# Mutations in a minibinder against the DNA polymerase III epsilon subunit

The binder covered a surface of helices, strand and loops on the epsilon subunit of DNA polymerase III from Flavobacteriia, where hydrophobic side chains lie among basic and polar ones. The 65-residue minibinder met this surface with its second and third helices and its C-terminal loop. All structures and effects on binding were computed, and none was measured.

Target sequence (possibly one domain of the protein): MHIPFFSKTPEPPEFYKQYAAQFASKSLPELEEARFVVFDTETTGTNAREDRMLSIGALELKGNKISLSSSFELYVKQEVFNEEAVAIHGILRENRKYKKVSEEEAVKAFLEFIGDAILVGHHVGFDIGIINYALKRLGAPKLKNKFTDTGVLYKRTVHLVNITDPNKVYTLDDLCEELNIAKTDRHKAMGDAYITALAFLKVMSKLKTNKKLKLKQILLN

Starting binder: VSEKFREAREIFERVIDGEASYSEYENAVDLIWEIVDESDDEELERELRNLVYDASASDGLRKDR

This is the structural model for those sequences.
């Protein structure tokens, strides 16, 4: 042996390297300076490993404002593969009127839109998982973004004031009722992303009451 | 190492294995925020937050839709 053989970790795809570079040497911003991206996916089912996205809706928040000029909405070409196809066929039939892209195109565009933002969702771990399995199919590592969850954050506001049921899990419908948010376009990725953004802003306002709130205090990761 | 760290880690590991409820997961997240407020052990916090990522995005934690 003139030189040792090294086993090298496979290089990530170029689109992922460009995305990942944004996280190098990064400290957390102040809460007031943070860029949030609220997103939601519509999927073939409820299992992040086995199911796939049918659409993605997302929008940007900065300085407690929803950016009217910065939104993201894509529909993904998929074939139905699971045995619970009736509801999925209804979703796919409704989506036929929209231009569709491949899963690869959707993931690349989503990474460009989100950048290094703090991700926000309702039960966000599922949507993160859906994206992570799509990344894995493309030979890429998982998302590097920090994230938070409106359901968990809302439950914290209930713990601060009153506890009615400590085991209750709040759905997006529950948040709409609790926070007086219109249920317009529920079960569409962009509609639910917008509702989630409104819920997030209201929950953040409640959490700031009587205390200074730091960004790290709302992050799951 | 605080008992909150150990309690939270145990719950998140059970989430990954599909053995914990969504309510237990949410209670463990509350422990994370208490730990963040009280602890200066950055290495242990980082380890737990990585585990939270894995638990949150795992297929052991089903979407309620």
């Amino acid at each position: 042996m003139h030189i040792p053989f090294f086993s090298k970790t496979p290089e990530p795809p170029e689109f992922y390297k460009q995305y990942a570079a944004q996280f190098a040497s990064k400290s957390l911003p102040e809460l007031e300076e943070a860029r949030f991206v609220v997103f939601d996916t519509e999927t073939t089912g409820t299992n992040a490993r086995e199911d796939r996205m049918l659409s993605i809706g997302a929008l940007e928040l900065k300085g407690n404002k929803i950016s009217l000029s910065s939104s993201f909405e894509l529909y993904v070409k998929q074939e139905v593969f699971n045995e619970e196809a009736v509801a999925i066929h209804g979703i796919l039939r409704e989506n036929r009127k929209y231009k569709k892209v491949s899963e690869e195109e959707a993931v690349k565009a989503f990474l460009e839109f989100i950048g290094d933002a703090i991700l926000v969702g309702h039960h966000v771990g599922f949507d993160i998982g859906i994206i992570n399995y799509a990344l894995k199919r493309l030979g890429a590592p998982k998302l590097k973004n920090k994230f938070t969850d409106t359901g968990v954050l809302y439950k914290r506001t209930v713990h601060l004031v009153n506890i009615t049921d400590p085991n209750k899990v709040y759905t997006l419908d529950d948040l709409c009722e609790e926070l007086n948010i219109a249920k317009t376009d529920r079960h569409k990725a962009m509609g639910d992303a917008y509702i989630t953004a409104l819920a997030f802003l209201k929950v953040m306002s409640k959490l700031k009451t009587n205390k200074k709130l730091k960004l790290k205090q709302i992050l799951l990761n | 190492v605080s008992e909150k760290f150990r309690e939270a880690r145990e719950i998140f590991e059970r989430v990954i294995d599909g053995e914990a409820s969504y309510s237990e997961y949410e209670n463990a997240v509350d422990l994370i925020w208490e730990i963040v407020d009280e602890s200066d052990d950055e290495e242990l916090e980082r380890e737990l937050r990585n585990l939270v990522y894995d638990a949150s995005a795992s297929d052991g934690l089903r979407k309620d839709r």

Mutations always refer to the binder. Each candidate was built on, and compared with, the best design so far.

## 1. R49A

R49A was predicted to impair binding severely. Binder R49, in helix 3, had hydrogen-bonded to the backbone of target K216 and L219 and rested against N221. Alanine can supply neither that reach nor those bonds, and the candidate could not be placed reliably, suggesting that the arginine anchored the target's C-terminal segment.

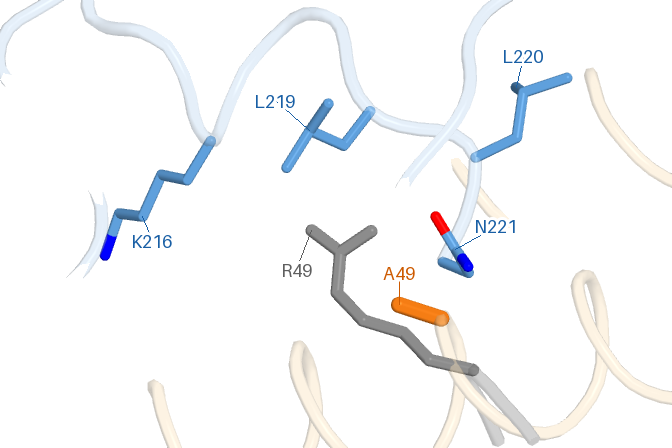
R49A near target K216, L219, L220 and N221, with the old side chain gray, the new one orange and target residues blue. Throughout, dashed lines are the polar contacts of just the one model drawn; the text goes by what most predictions agree on, which may be fewer bonds.

## 2. E26R/R62L/K63R

A large loss of binding was predicted for E26R/R62L/K63R. Binder E26, in helix 2, had formed a salt bridge with target K155. In the loop, R62 had touched target N47, and K63 had paired with target D40 and D127. No dependable pose emerged. Charge reversal beside K155 was a plausible cause, though this candidate did not isolate it.

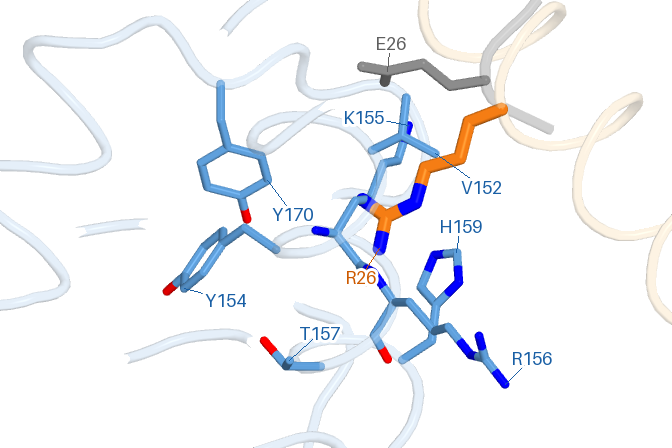
E26R overlaid on the earlier pose, near target V152, K155 and R156.

## 3. V52I/A57L/D64I

V52I/A57L/D64I was predicted to weaken binding greatly. In helix 3, V52 had lain against target L220 and A57 against target I128, while loop residue D64 only grazed the target. The candidate's placement was uncertain. Larger side chains may have crowded the helix, but no single mutation could be blamed.

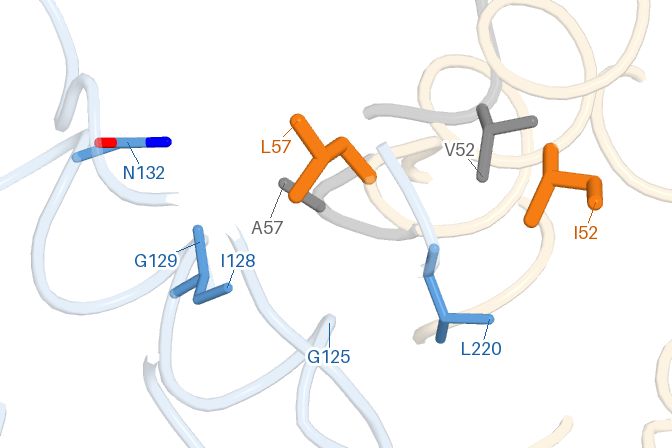
V52I and A57L near target G125, I128, G129, N132 and L220.

## 4. W33L

W33L was predicted to improve binding and was carried forward. In helix 2, the tryptophan had packed against target V152, L153, R156, Q217 and I218 and hydrogen-bonded to the backbone of Q217 and L219. Leucine merely brushed target R156 and L219, and binder V36 lost contact with target K216. The contacts did not explain the gain, although a smaller side chain might have let the helix settle more easily.

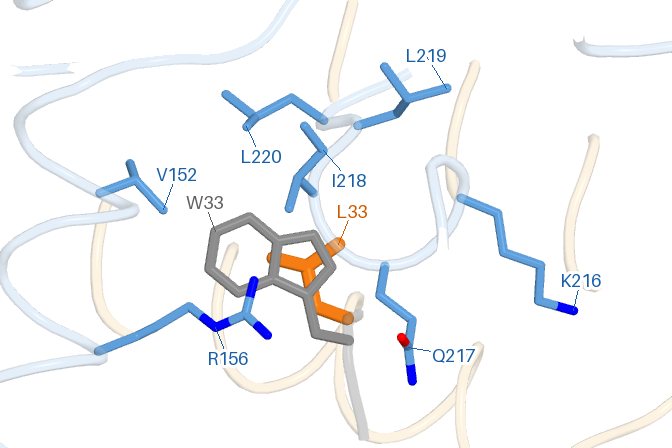
W33L near target V152, R156, Q217, I218 and L219.

## 5. D37S/E45D/Y53F

Predicted binding fell sharply with D37S/E45D/Y53F. Binder D37 and E45 had been marginal to the interface. Y53, in helix 3, had packed among target I128, K142, L143, F147 and N221, with hydrogen bonds to N132 and the L143 backbone. Phenylalanine keeps the ring but lacks the hydroxyl. With no reliable pose and several changes at once, the cause remained open.

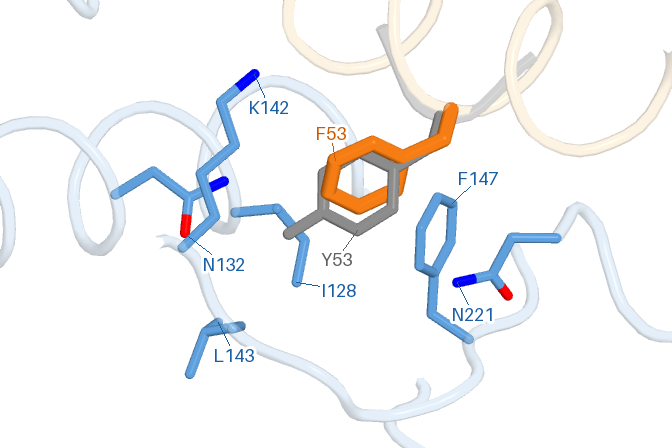
Y53F near target I128, N132, K142, L143 and F147.

## 6. D37E/K63Y/D64P

D37E/K63Y/D64P was predicted to improve binding, and all three mutations joined W33L in the best design so far. Binder K63 had by then only grazed target T46, and D64 had no stable partner. Y63 packed against target H123, G125 and F126, and P64 against H123. Binder E37 stayed peripheral, and A57 lost its packing against target I128. An aromatic ring beside a rigid proline may have seated the loop, though no mutation was tested alone.

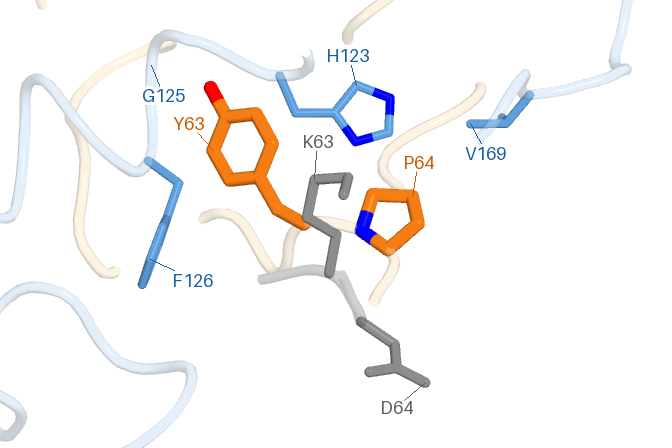
K63Y and D64P near target H123, G125, F126 and V169.

## 7. N27H

N27H left predicted binding about the same and was not kept. The helix 2 asparagine had hydrogen-bonded to target N167, whereas histidine found no lasting partner. That bond appeared dispensable.

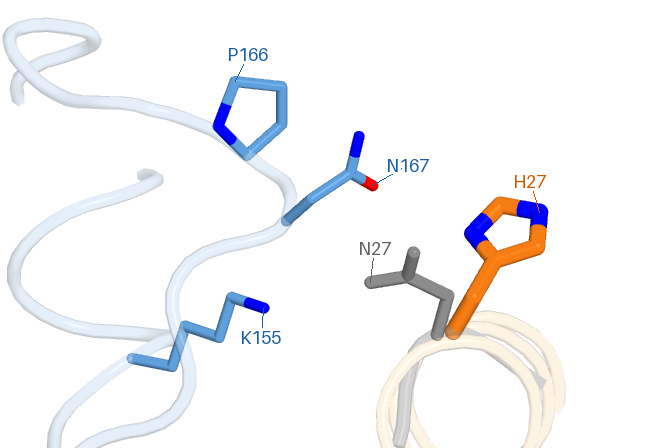
N27H near target K155, P166 and N167.

## 8. D30L

For D30L, the prediction was essentially unchanged binding. The helix 2 aspartate had scarcely reached target R156, while leucine packed against target V152, K155 and R156. Lysine and arginine offer aliphatic stems for such packing, but it brought no evident benefit, and D30 was retained.

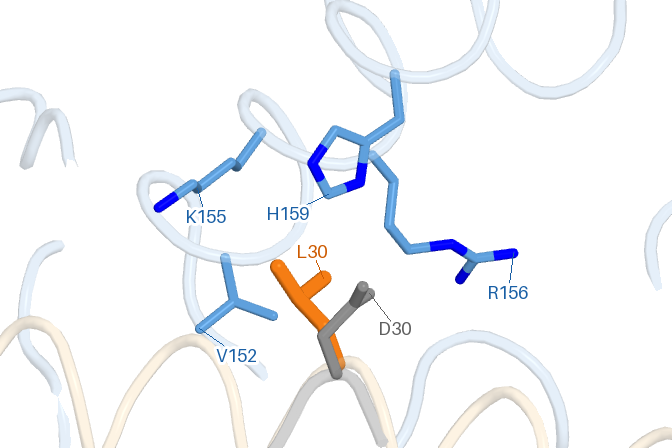
D30L near target V152, K155, R156 and H159.

## 9. N27H/D30L/E34D

Combining N27H/D30L/E34D made little difference to predicted binding. H27 again gave up the bond to target N167, and L30 lay against target K155 and R156. Neither acid at binder position 34 held a steady contact, while binder E26 gained packing against target K155. The combination was not adopted.

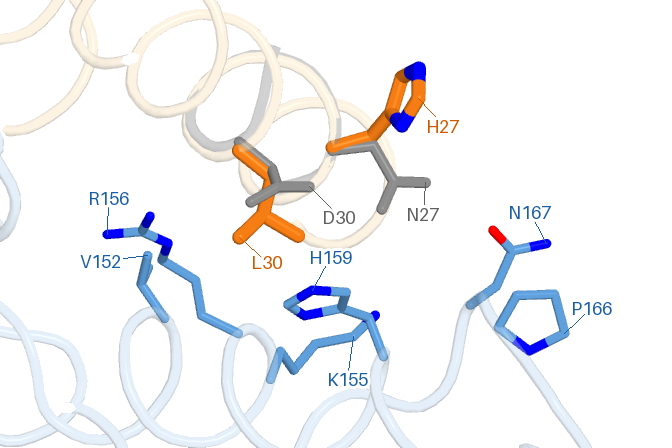
N27H and D30L near target K155, R156, P166 and N167.

## 10. E26R/L33K/R49Y

E26R/L33K/R49Y was predicted to impair binding markedly, and its pose was unresolved. It replaced the acid paired with target K155, put a positive charge where leucine had met target R156, and removed the arginine bonded to the target backbone. Each change was chemically plausible as a cause, but their shares could not be separated.

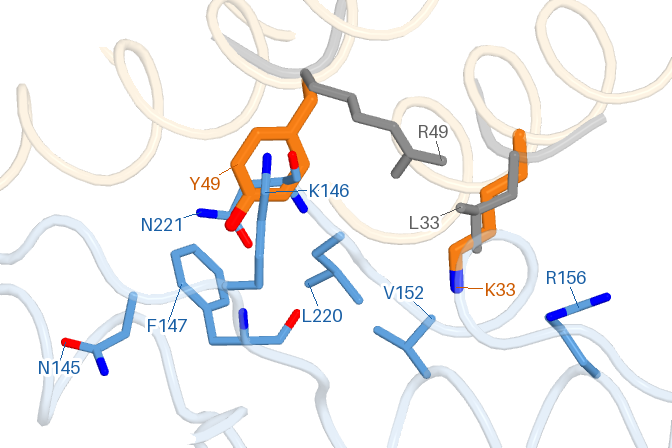
R49Y and L33K overlaid on the earlier pose, near target F147, R156, L220 and N221.

## 11. E34D

On its own, E34D was predicted to be roughly neutral for binding. The helix 2 glutamate had lacked a steady partner, whereas aspartate formed a salt bridge with target R156. Binder D30 also gained a backbone hydrogen bond to that arginine, and V36 regained target K216. Exposed polar pairs often yield little net energy, which may have applied here. E34 stayed.

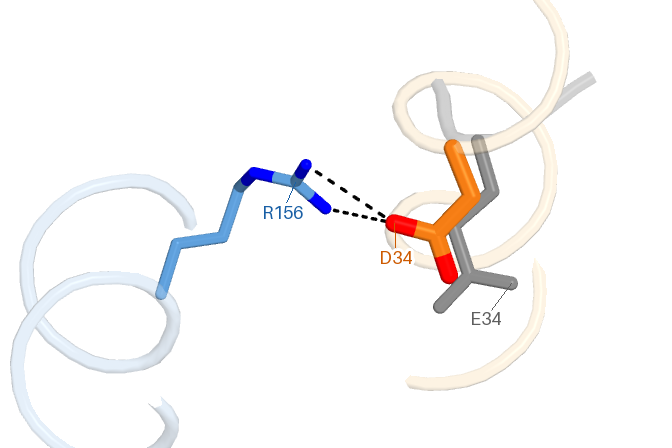
E34D beside target R156.

## 12. A57T

Predicted binding hardly moved with A57T, which was set aside. Threonine packed against target I128, which alanine had only skimmed, and binder D59 gained a hydrogen bond to target Y133. Binder Y53, however, lost its packing against target I128 and L143, so gains and losses may have cancelled.

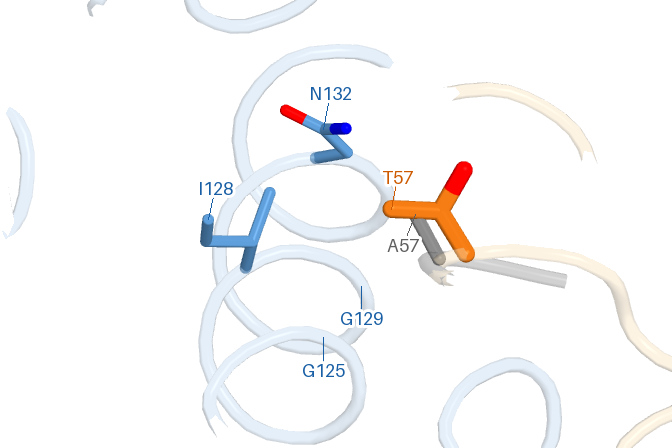
A57T near target G125, I128, G129 and N132.

## 13. Y53E

Y53E was predicted to leave binding about level. The tyrosine's packing and hydrogen bonds gave way to faint contact with target F147 and N221. Binder D54, S56 and D59 lost contacts with target K142, F147 and R49, respectively, and binder E26 approached the like-charged target D149. Binder V36 gained packing against target K216, and D59 a hydrogen bond to target Y133. These contacts did not account for the tolerance. Y53 was kept, but it was evidently less essential than it looked.

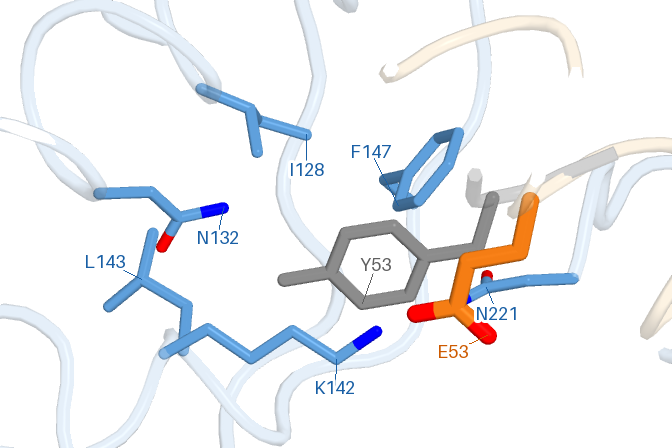
Y53E near target I128, N132, K142, L143, F147 and N221.

## 14. V52R

A steep drop in binding was predicted for V52R. Arginine preserved the valine's packing against target L220 and added a hydrogen bond to its backbone, and binder V36 regained target K216. Yet binder Y53 lost contact with target L143, and S56 with target F147. The long, charged side chain may have disturbed the seating of helix 3.

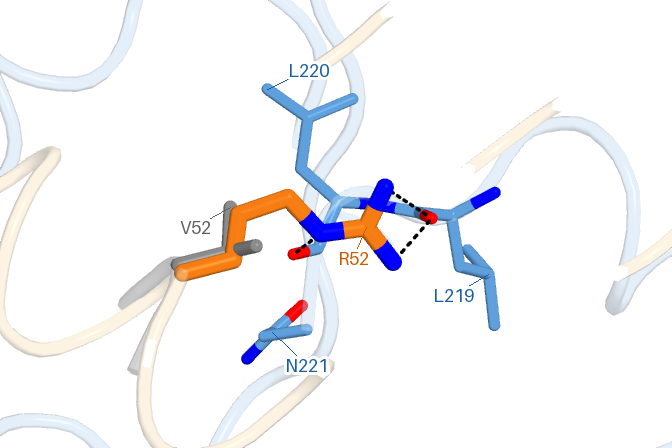
V52R near target L219, L220 and N221.

## 15. S23E

S23E had no clear effect on predicted binding and was not carried forward. Near the start of helix 2, serine had hydrogen-bonded to the backbone of target N167, whereas glutamate leaned on target V169. This edge of the interface seemed to accept either arrangement.

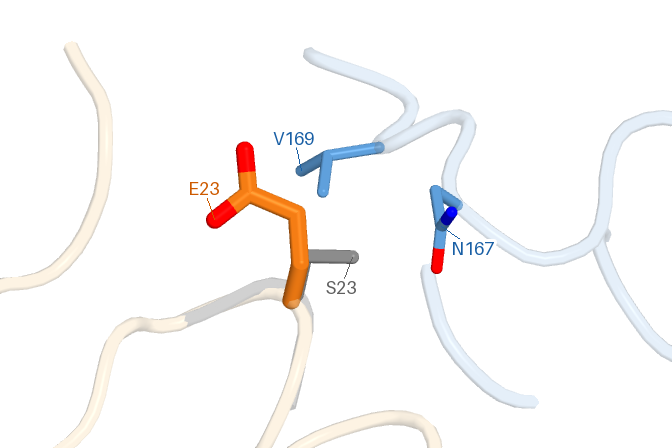
S23E near target N167 and V169.

## 16. R49S/Y53M/D59Q

R49S/Y53M/D59Q was predicted to impair binding substantially. Binder S49 hydrogen-bonded to target N221 but lost the arginine's backbone bonds. M53 kept most of the tyrosine's packing without its hydrogen bonds, and Q59 lost the aspartate's salt bridge with target R49. The pose shifted, rearranging contacts around target N167 and parting binder Y22 from target H123. The result agreed with R49A, although the other mutations may have contributed.

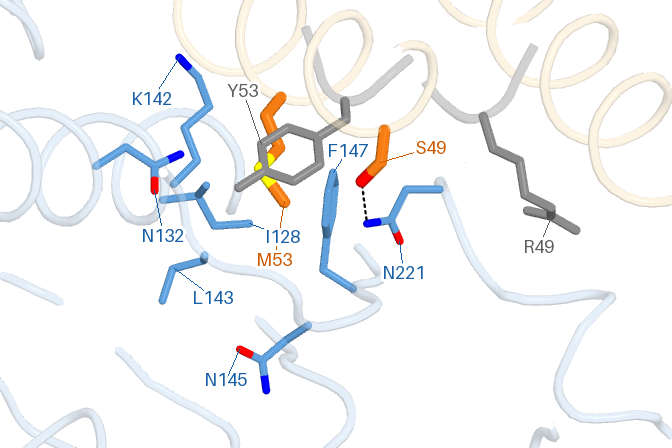
R49S and Y53M near target I128, N132, L143, F147 and N221.

## 17. E26R

E26R alone was predicted to cause a large loss of binding. The salt bridge between binder E26 and target K155 was no longer possible, and no trustworthy pose was found. Repulsion from the lysine was the likely reason. This mutation could by itself have accounted for candidates 2 and 10.

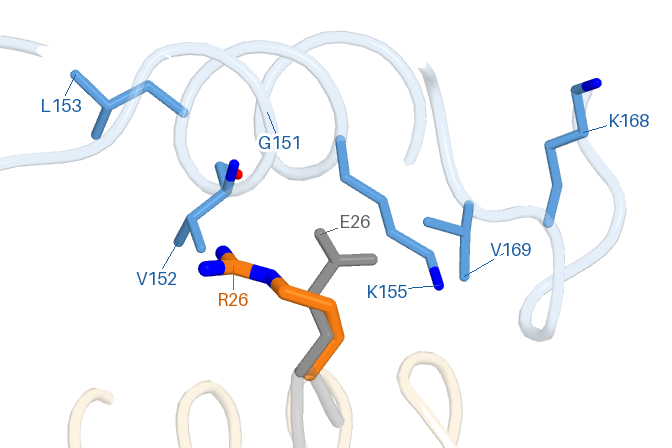
E26R overlaid on the earlier pose, near target V152, K155, K168 and V169.

## 18. Y22D/E45F/Y53F

With Y22D/E45F/Y53F, predicted binding was greatly impaired and the placement uncertain. Binder Y22, in helix 2, had packed against target H123 and V169, a role poorly suited to a small acid. E45 had been peripheral, and F53 again lacked the hydroxyl. Since Y53E was tolerated, losing the tyrosine's hydrogen bonds seemed an insufficient explanation, but no cause was isolated.

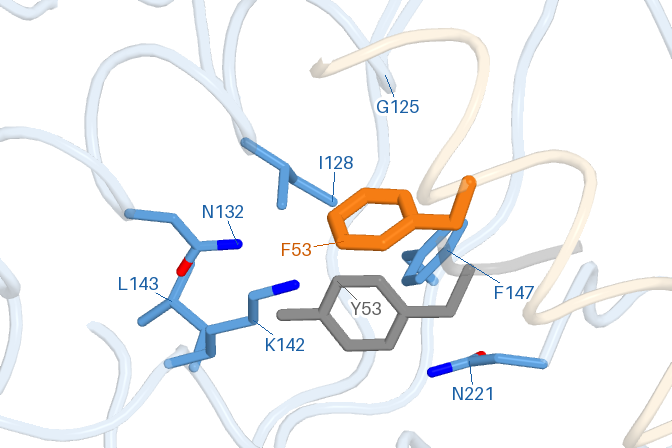
Y53F near target I128, N132, K142, L143 and F147.

## Final design and target preferences

The best design overall was candidate 6, carrying W33L/D37E/K63Y/D64P. It was predicted to bind far better than the starting design, with a confidently modelled interface.

Final binder: VSEKFREAREIFERVIDGEASYSEYENAVDLILEIVEESDDEELERELRNLVYDASASDGLRYPR

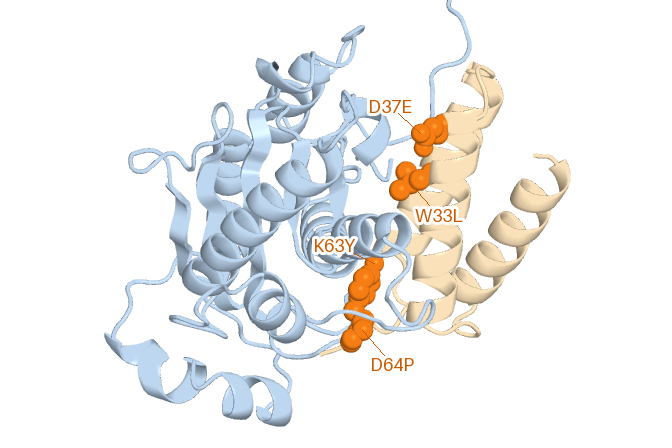
The final complex, with the target pale blue, the binder pale orange and side chains that differ from the start as orange spheres.

The predictions most clearly favored an acid at binder position 26, facing target K155, an arginine at 49, bonding to the backbone of target K216 and L219, and a compact valine at 52, against target L220. Leucine was preferred to tryptophan at 33, beside target R156. Tyrosine at 63 and proline at 64, near target H123, were favored as a group with E37. Binder Y22 and D59 also contacted the target, but were never changed alone.

Binder Y53 packed widely around target I128, L143 and F147, yet glutamate was tolerated there. Positions 23, 27, 30, 34 and 57 accepted the single substitutions tried, with no predicted gain from added contacts. The predictions argued against a positive charge at 26, removal of the arginine at 49, and a long, charged side chain at 52.